Editing a minibinder against polynucleotide kinase

The target is polynucleotide kinase from Actinomycetes, possibly a single domain of it.

Target sequence: MFDVDGTLALMGDRSPYDMREVSIDTPHHPVVMAAQALAAHPEVDALLVVSGRDETARRATEAWLAFHGIPFDRLLLRRTGDRRADNIVKAEIYDSFIAPHYDVIGVVDDRRSVVKMWRSRGLVCFQVAEGDF

Starting binder: HPNETPEERARRERRLRRAKKSINILAEALTEAVAEATGEDEKEAREFLREEGKKVYKEVAEDPNYTNNQIGDRLFRAVLEKFGERIAANQ

Modelled complex:
Amino acid sequence: MFDVDGTLALMGDRSPYDMREVSIDTPHHPVVMAAQALAAHPEVDALLVVSGRDETARRATEAWLAFHGIPFDRLLLRRTGDRRADNIVKAEIYDSFIAPHYDVIGVVDDRRSVVKMWRSRGLVCFQVAEGDF
Amino acid sequence: HPNETPEERARRERRLRRAKKSINILAEALTEAVAEATGEDEKEAREFLREEGKKVYKEVAEDPNYTNNQIGDRLFRAVLEKFGERIAANQ
């Protein structure tokens, strides 16, 4: 599983909640390379992207992922209007839509609260940068 | 693909499924971008990118070393070749 904001993408001066400028985000090249390499690995059947962005950003986020050569199988987003913390939303997405269908071998994320949540579920998590709490 | 193991087939099919998904996503995004940049409706751009998408899919299928980054570059160059003058004229 790969997070987007602060992990695959660098947001520059925009708010993580401002979807108007998503298309100009700079790719976080080492993380993008890791996603591409893992997707090609013989033991990896699926590359999932899980983001705190909401459903209004789906088309722009999918286009950004495809443009930067990120070979994802699914993009899972928070529902529009869900204002809960990222760790709560991503936990619900995992428990409801991922855990029943996938054996997750690793997660890449940057936010400390979300990394702690991933590890509390027994998942190996690579924290790519220091995130806010 | 003679002499392909089941594991090799699974990897090839997965690669092609992902390539088709990327092509379709990019074709839709580029159709909208061309229409906005030219001020024209989407019809011509959509038809062009549907046909270019088929060509790119065949290129990916025929070359195991075709990268995900090359899919985007290939489609973007095709758009610039076909619509670049019309985009510039509308600036």

All structures and binding effects here are computed, and none has been tested by experiment.

Do R to Y at position 11 and R to K at position 14 make the starting binder better or worse?

Prediction: Worse. In the template, meaning the best binder so far, R11 rests against target P42 and R14 forms a salt bridge with target D45. Lysine keeps the charge but offers fewer hydrogen bonds. The mutant has no reliable pose, so the cause is uncertain, and the starting binder remains the template.

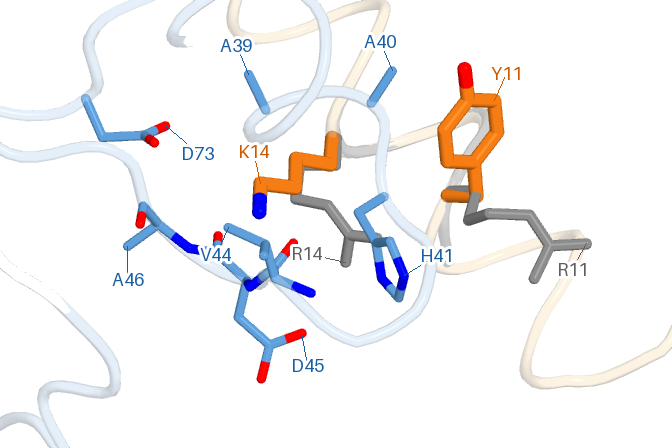
R to Y at 11 and R to K at 14, overlaid on the template pose near target H41 and D45, with old side chains gray, new ones orange and target residues blue. These views use one predicted model apiece and draw its polar contacts as dashes; some don't hold up in repeat predictions, and the text doesn't count them.

Could R to G at position 18 and E to L at position 32 weaken the interaction?

Prediction: Yes, they likely do. Binder R18 pairs with target D73, packs against P71 and hydrogen bonds to the backbone of A39 and D45. Binder E32 pairs with target R59. Neither replacement can form a salt bridge, and glycine may also loosen the helix.

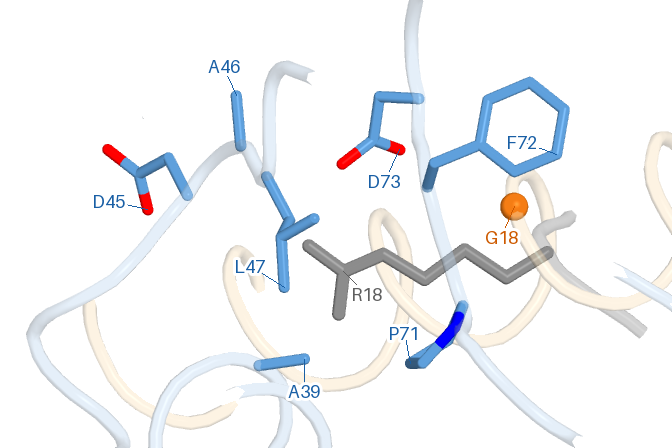
R to G at 18, overlaid on the template pose near target A39, P71 and D73.

Is binding worse or better with R to N at position 14 and K to I at position 21?

Prediction: Worse. Asparagine gives up the charge facing target D45. Isoleucine cannot make the hydrogen bond from binder K21 to the backbone of target D73. Either loss could matter.

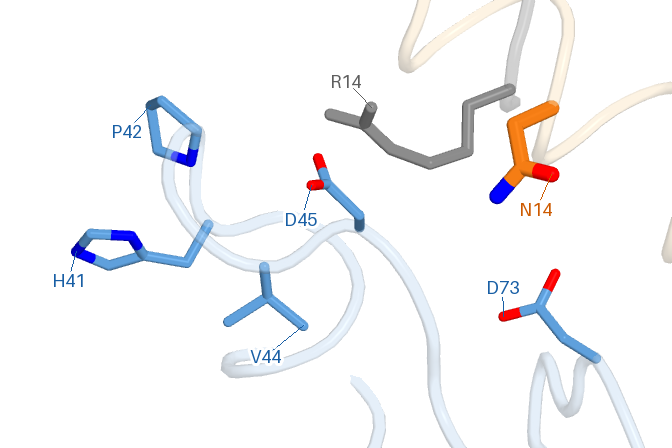
R to N at 14, overlaid on the template pose near target V44 and D45.

Would R to Q at position 18 and K to V at position 21 help or harm the binder?

Prediction: They harm it. The binder moves to a different pose, where its Q18 only grazes target G122 and V124, and its V21 finds no lasting partner. The old pair probably helped anchor it around target F72 and D73.

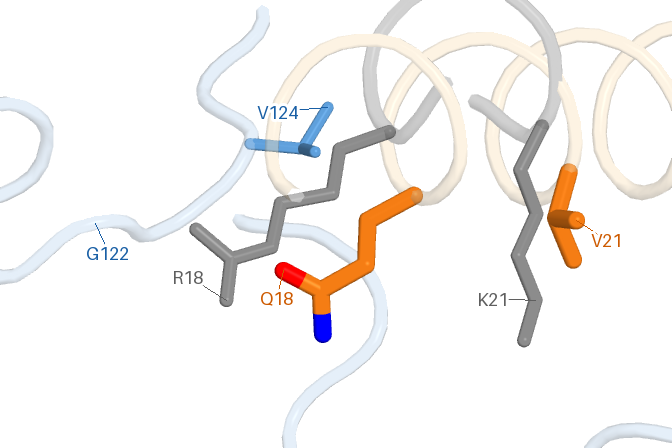
R to Q at 18 and K to V at 21, with the old binder overlaid on the new pose near target G122 and V124.

Might I to S at position 25 and L to A at position 26 loosen binding?

Prediction: Yes, greatly. Binder I25 lies against target E62, A63, A66 and F72, and binder L26 against A66 and F67. Shrinking both probably leaves this largely hydrophobic patch poorly covered.

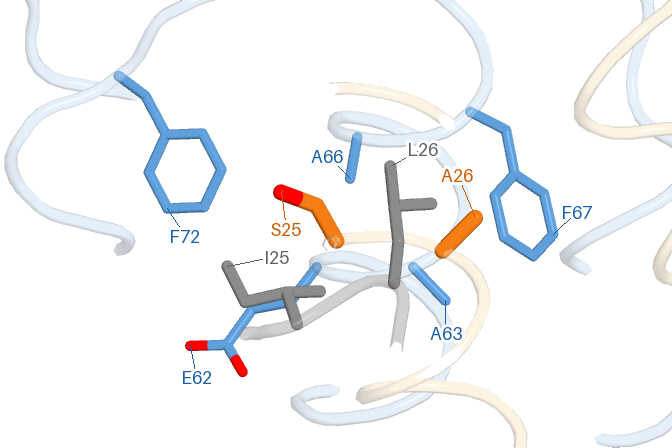
I to S at 25 and L to A at 26, near target A66, F67 and F72.

Does binding fall or rise with S to T at position 22 and L to K at position 26?

Prediction: It falls sharply. Binder S22 just brushes target A66, where threonine adds a methyl group. Lysine brings a charge to the nonpolar target A66 and F67, a plausible but unconfirmed cause.

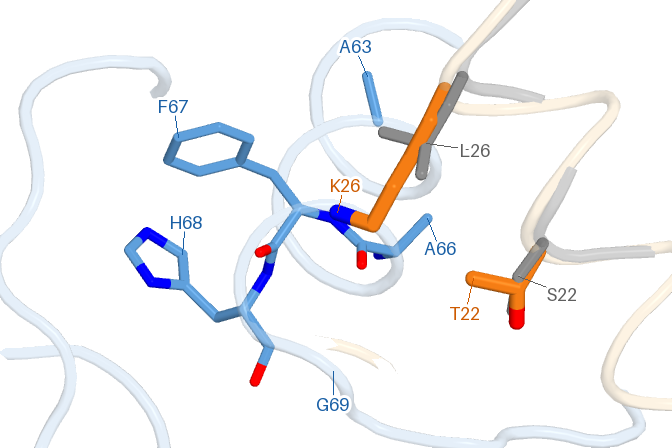
S to T at 22 and L to K at 26, overlaid on the template pose near target A66 and F67.

Is the binder better or worse for K to W at position 21 and L to F at position 26?

Prediction: Much worse. The old side chains pack against target F72 and F67, respectively. Rings might seem good partners for these, but no dependable pose emerges, perhaps because the rigid bulk does not fit.

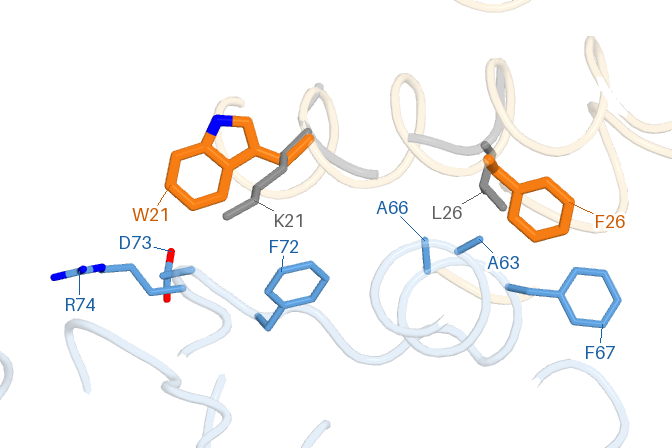
K to W at 21 and L to F at 26, overlaid on the template pose near target F67 and F72.

Could S to V at position 22 and D to E at position 41 weaken binding?

Prediction: Yes, severely. Binder S22 hardly meets target A66, and binder D41 sits in a loop without steady target contact, so the contacts explain little. Valine, like threonine, branches near the backbone and may crowd position 22.

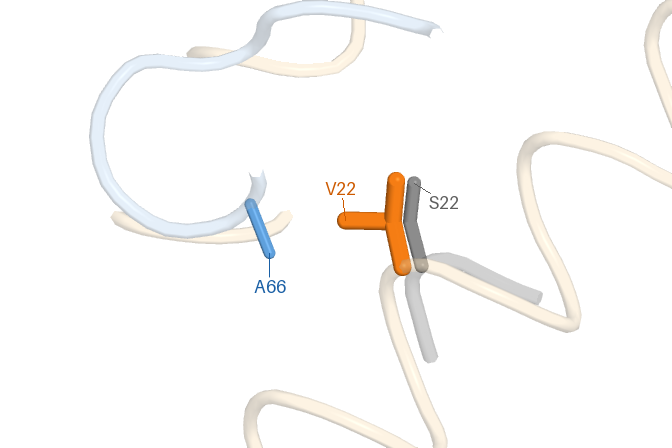
S to V at 22, beside target A66.

Is binding worse or better with I to Y at position 25 and E to T at position 32?

Prediction: Far worse. Tyrosine may be too large for the place binder I25 fills between target A63, A66 and F72. Threonine also forfeits a salt bridge to target R59.

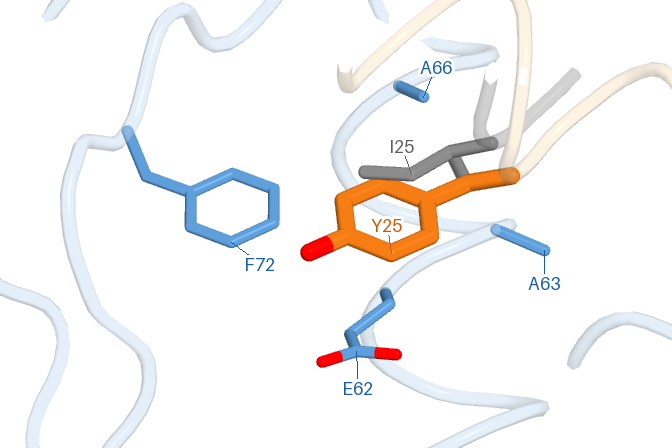
I to Y at 25, near target E62, A63, A66 and F72.

Do R to M at position 17 and E to D at position 32 improve or impair the binder?

Prediction: Neither; it stays comparable, and the template is kept. Binder M17 loses the salt bridge to target D73. Binder D32 no longer pairs with target R59 and lies near the like charge of target E21. Both bridges therefore seem dispensable here.

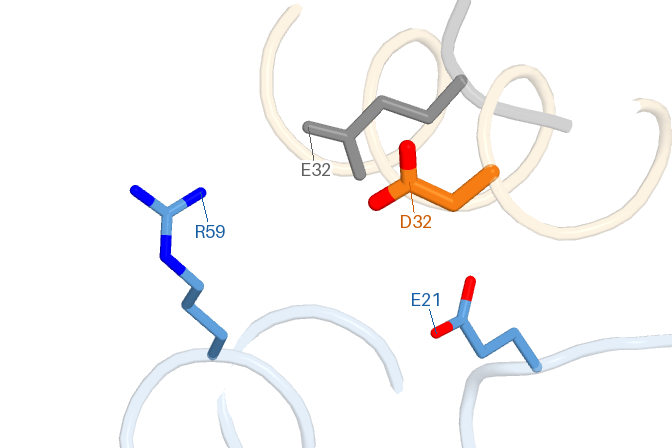
E to D at 32, near target E21 and R59.

Might R to Y at position 14 and K to L at position 21 weaken the interaction?

Prediction: Yes, probably. The binder loses its salt bridge to target D45 and the lysine's hydrogen bond to the backbone of target D73. Added hydrophobic surface apparently does not compensate.

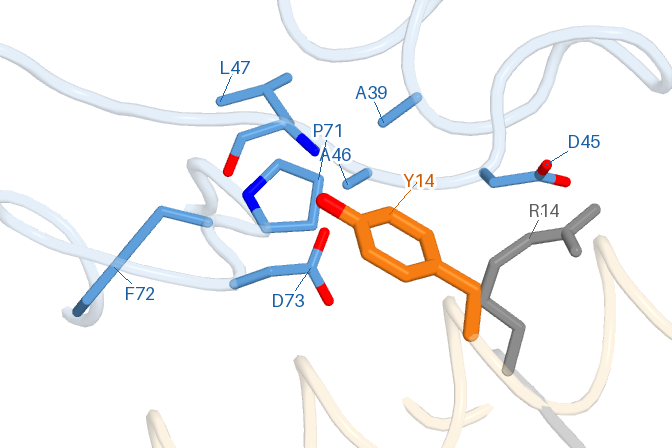
R to Y at 14, overlaid on the template pose near target A39, D45 and D73.

Does binding suffer or gain from R to Q at position 17 and E to Y at position 28?

Prediction: It suffers heavily. The edits remove salt bridges to target D73 and R59, respectively. Since the binder tolerated methionine at 17, suspicion falls on position 28, though no mutant isolates it.

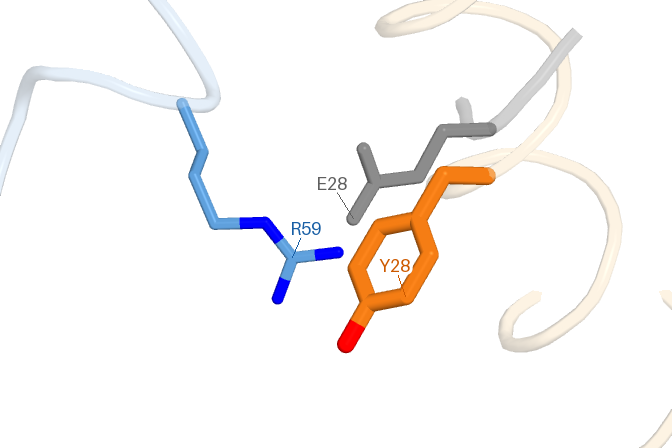
E to Y at 28, overlaid on the template pose near target R59.

Would R to Y at position 18 and N to D at position 24 make a better or a worse binder?

Prediction: A better one, and it becomes the template. Binder Y18 packs against target A39, P71, F72 and D73, with a hydrogen bond to D73 replacing the salt bridge. Binder R14 trades its contact with target D45 for backbone hydrogen bonds at A39 and H41, while binder R11 leaves target P42. Position 24 makes no steady contact before or after, so the ring is the likelier contributor.

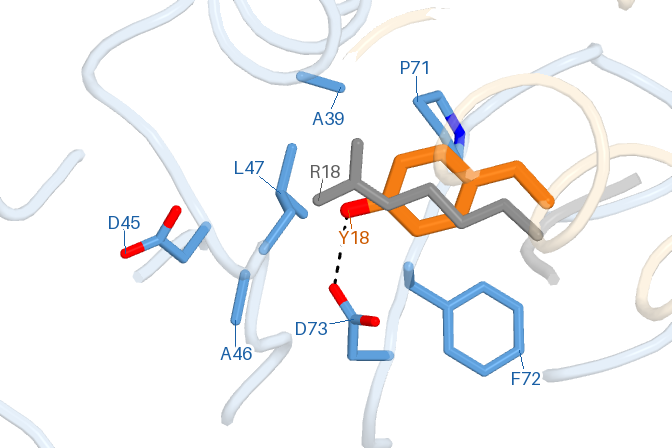
R to Y at 18, near target A39, P71, F72 and D73.

Could E to S at position 28 and N to D at position 68 weaken binding?

Prediction: Yes, by a wide margin. Serine cannot keep the salt bridge to target R59. Binder N68 rests on target G69, where a new negative charge may sit badly beside backbone carbonyls.

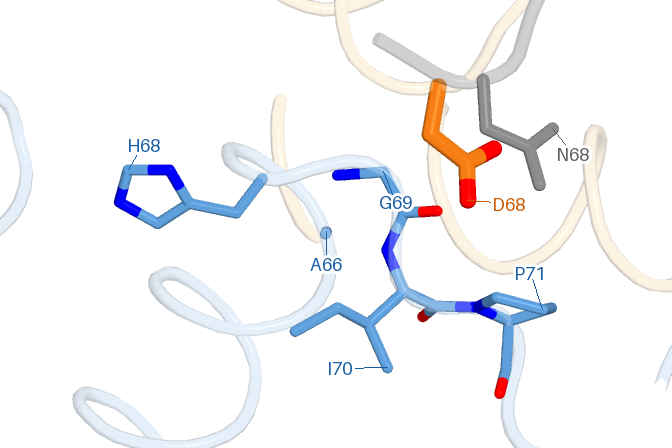
N to D at 68, overlaid on the template pose near target G69 and P71.

Is binding worse or better with R to N at position 14 and Y to F at position 18?

Prediction: Worse. Binder F18 keeps the ring's packing but cannot hydrogen bond to target D73. The shorter binder N14 reaches the backbone of target V44 but no longer A39 or H41. Binder K21 also loses a backbone bond to target F72, and new packing on target P42 apparently cannot offset these losses.

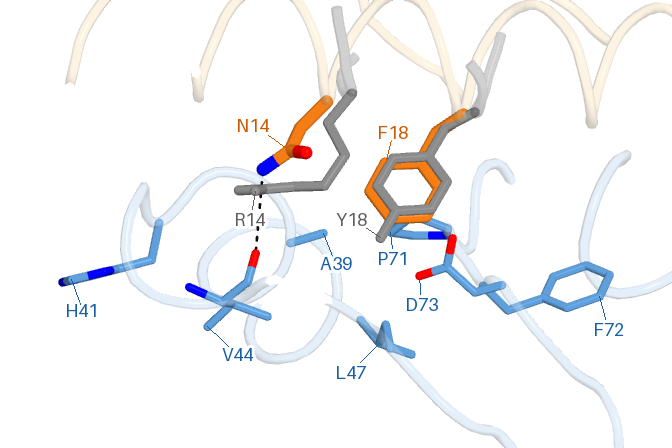
R to N at 14 and Y to F at 18, near target V44, P71 and D73.

Do E to S at position 42 and N to L at position 68 leave the binder better or worse?

Prediction: Better, and both edits join the template. Binder L68 extends its packing from target G69 to P71, a nonpolar ring that suits leucine. Binder N69 gains a hydrogen bond to the backbone of target H68. Position 42 stays out of steady contact, so leucine probably matters more.

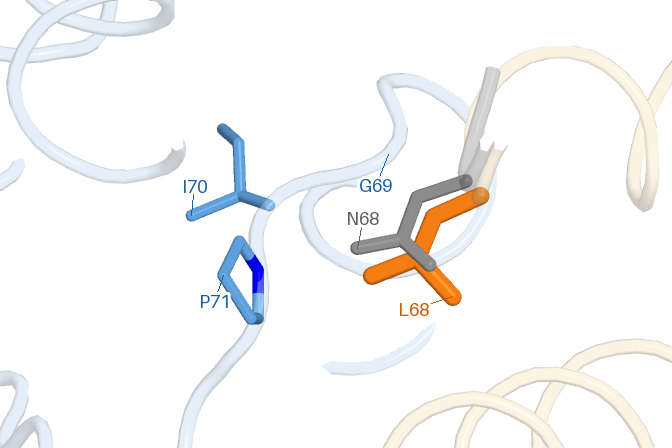
N to L at 68, near target G69 and P71.

Might Y to H at position 18 and F to I at position 76 loosen binding?

Prediction: Yes, they probably do. Binder H18 still hydrogen bonds to target D73, but the smaller ring packs only on P71. Binder K21 loses its backbone bond to target F72. Binder I76 merely skims target F67, where the old side chain had no steady contact, so reduced packing at 18 seems the likelier cause.

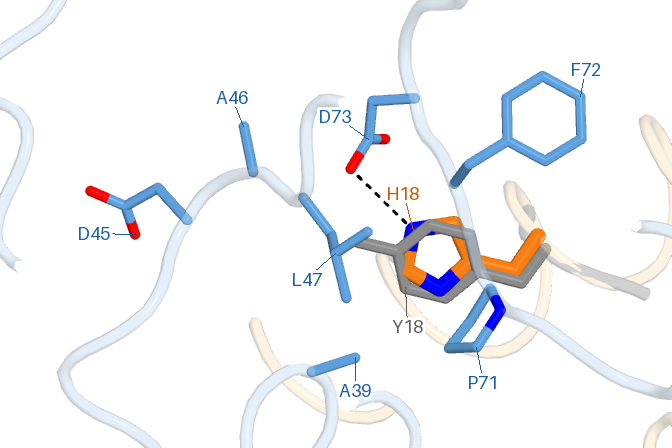
Y to H at 18, near target A39, P71, F72 and D73.

Is binding worse or better with N to Y at position 69 and G to R at position 72?

Prediction: Better, and both edits are kept. Binder Y69 preserves the hydrogen bonds to target Q36 and the H68 backbone while adding packing on H68 and G69. Where glycine scarcely reached target F67, binder R72 lies against it and bonds to its backbone. Binder F76 also settles on F67, and binder R17 bonds to the backbone of target D45. These gains seem to outweigh lost contacts between binder L26 and target F67, and between binder K21 and the target F72 backbone.

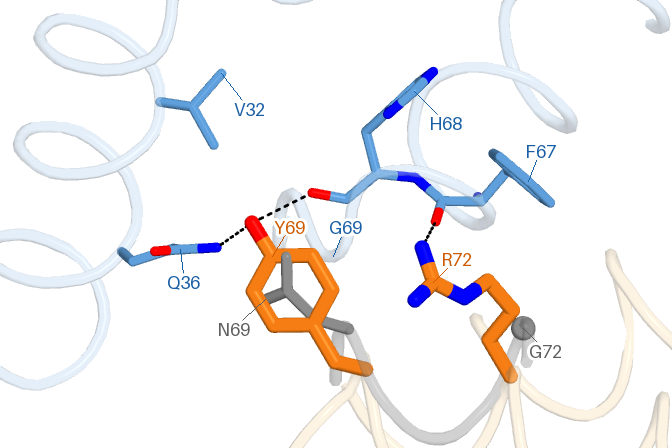
N to Y at 69 and G to R at 72, near target Q36, F67 and H68.

This mutant is the best overall, with a confidently modeled interface and far better predicted binding than the start. It carries Y18, D24, S42, L68, Y69 and R72.

Final binder: HPNETPEERARRERRLRYAKKSIDILAEALTEAVAEATGEDSKEAREFLREEGKKVYKEVAEDPNYTLYQIRDRLFRAVLEKFGERIAANQ

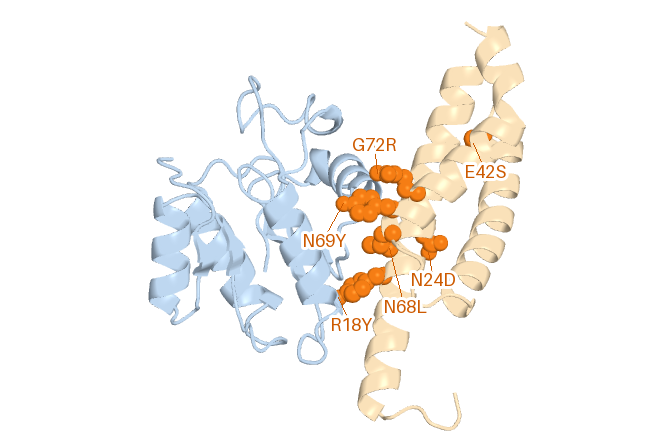
The final complex, with the target pale blue, the binder pale orange and side chains changed from the start as orange spheres.

The predictions favor nonpolar cover over target A66, F67, P71 and F72, bordered by hydrogen bonds. On the binder's first helix, they favor tyrosine at 18, which both packs and bonds to target D73, and long, positive R14 and K21, which reach the target backbone. They also favor small S22, aliphatic I25 and L26, and acidic E28 facing target R59. On the third helix, they favor leucine at 68 against target P71, tyrosine at 69 by target Q36 and H68, and R72 with F76 against target F67.

They argue against shrinking or enlarging binder positions 25 and 26, branching at 22, charge at 26 or 68, and losing the charge at 14, 21 or 28. The binder's salt bridges at 17 and 32 appear more negotiable. Because every mutant carries two edits, these preferences for single positions remain inferences.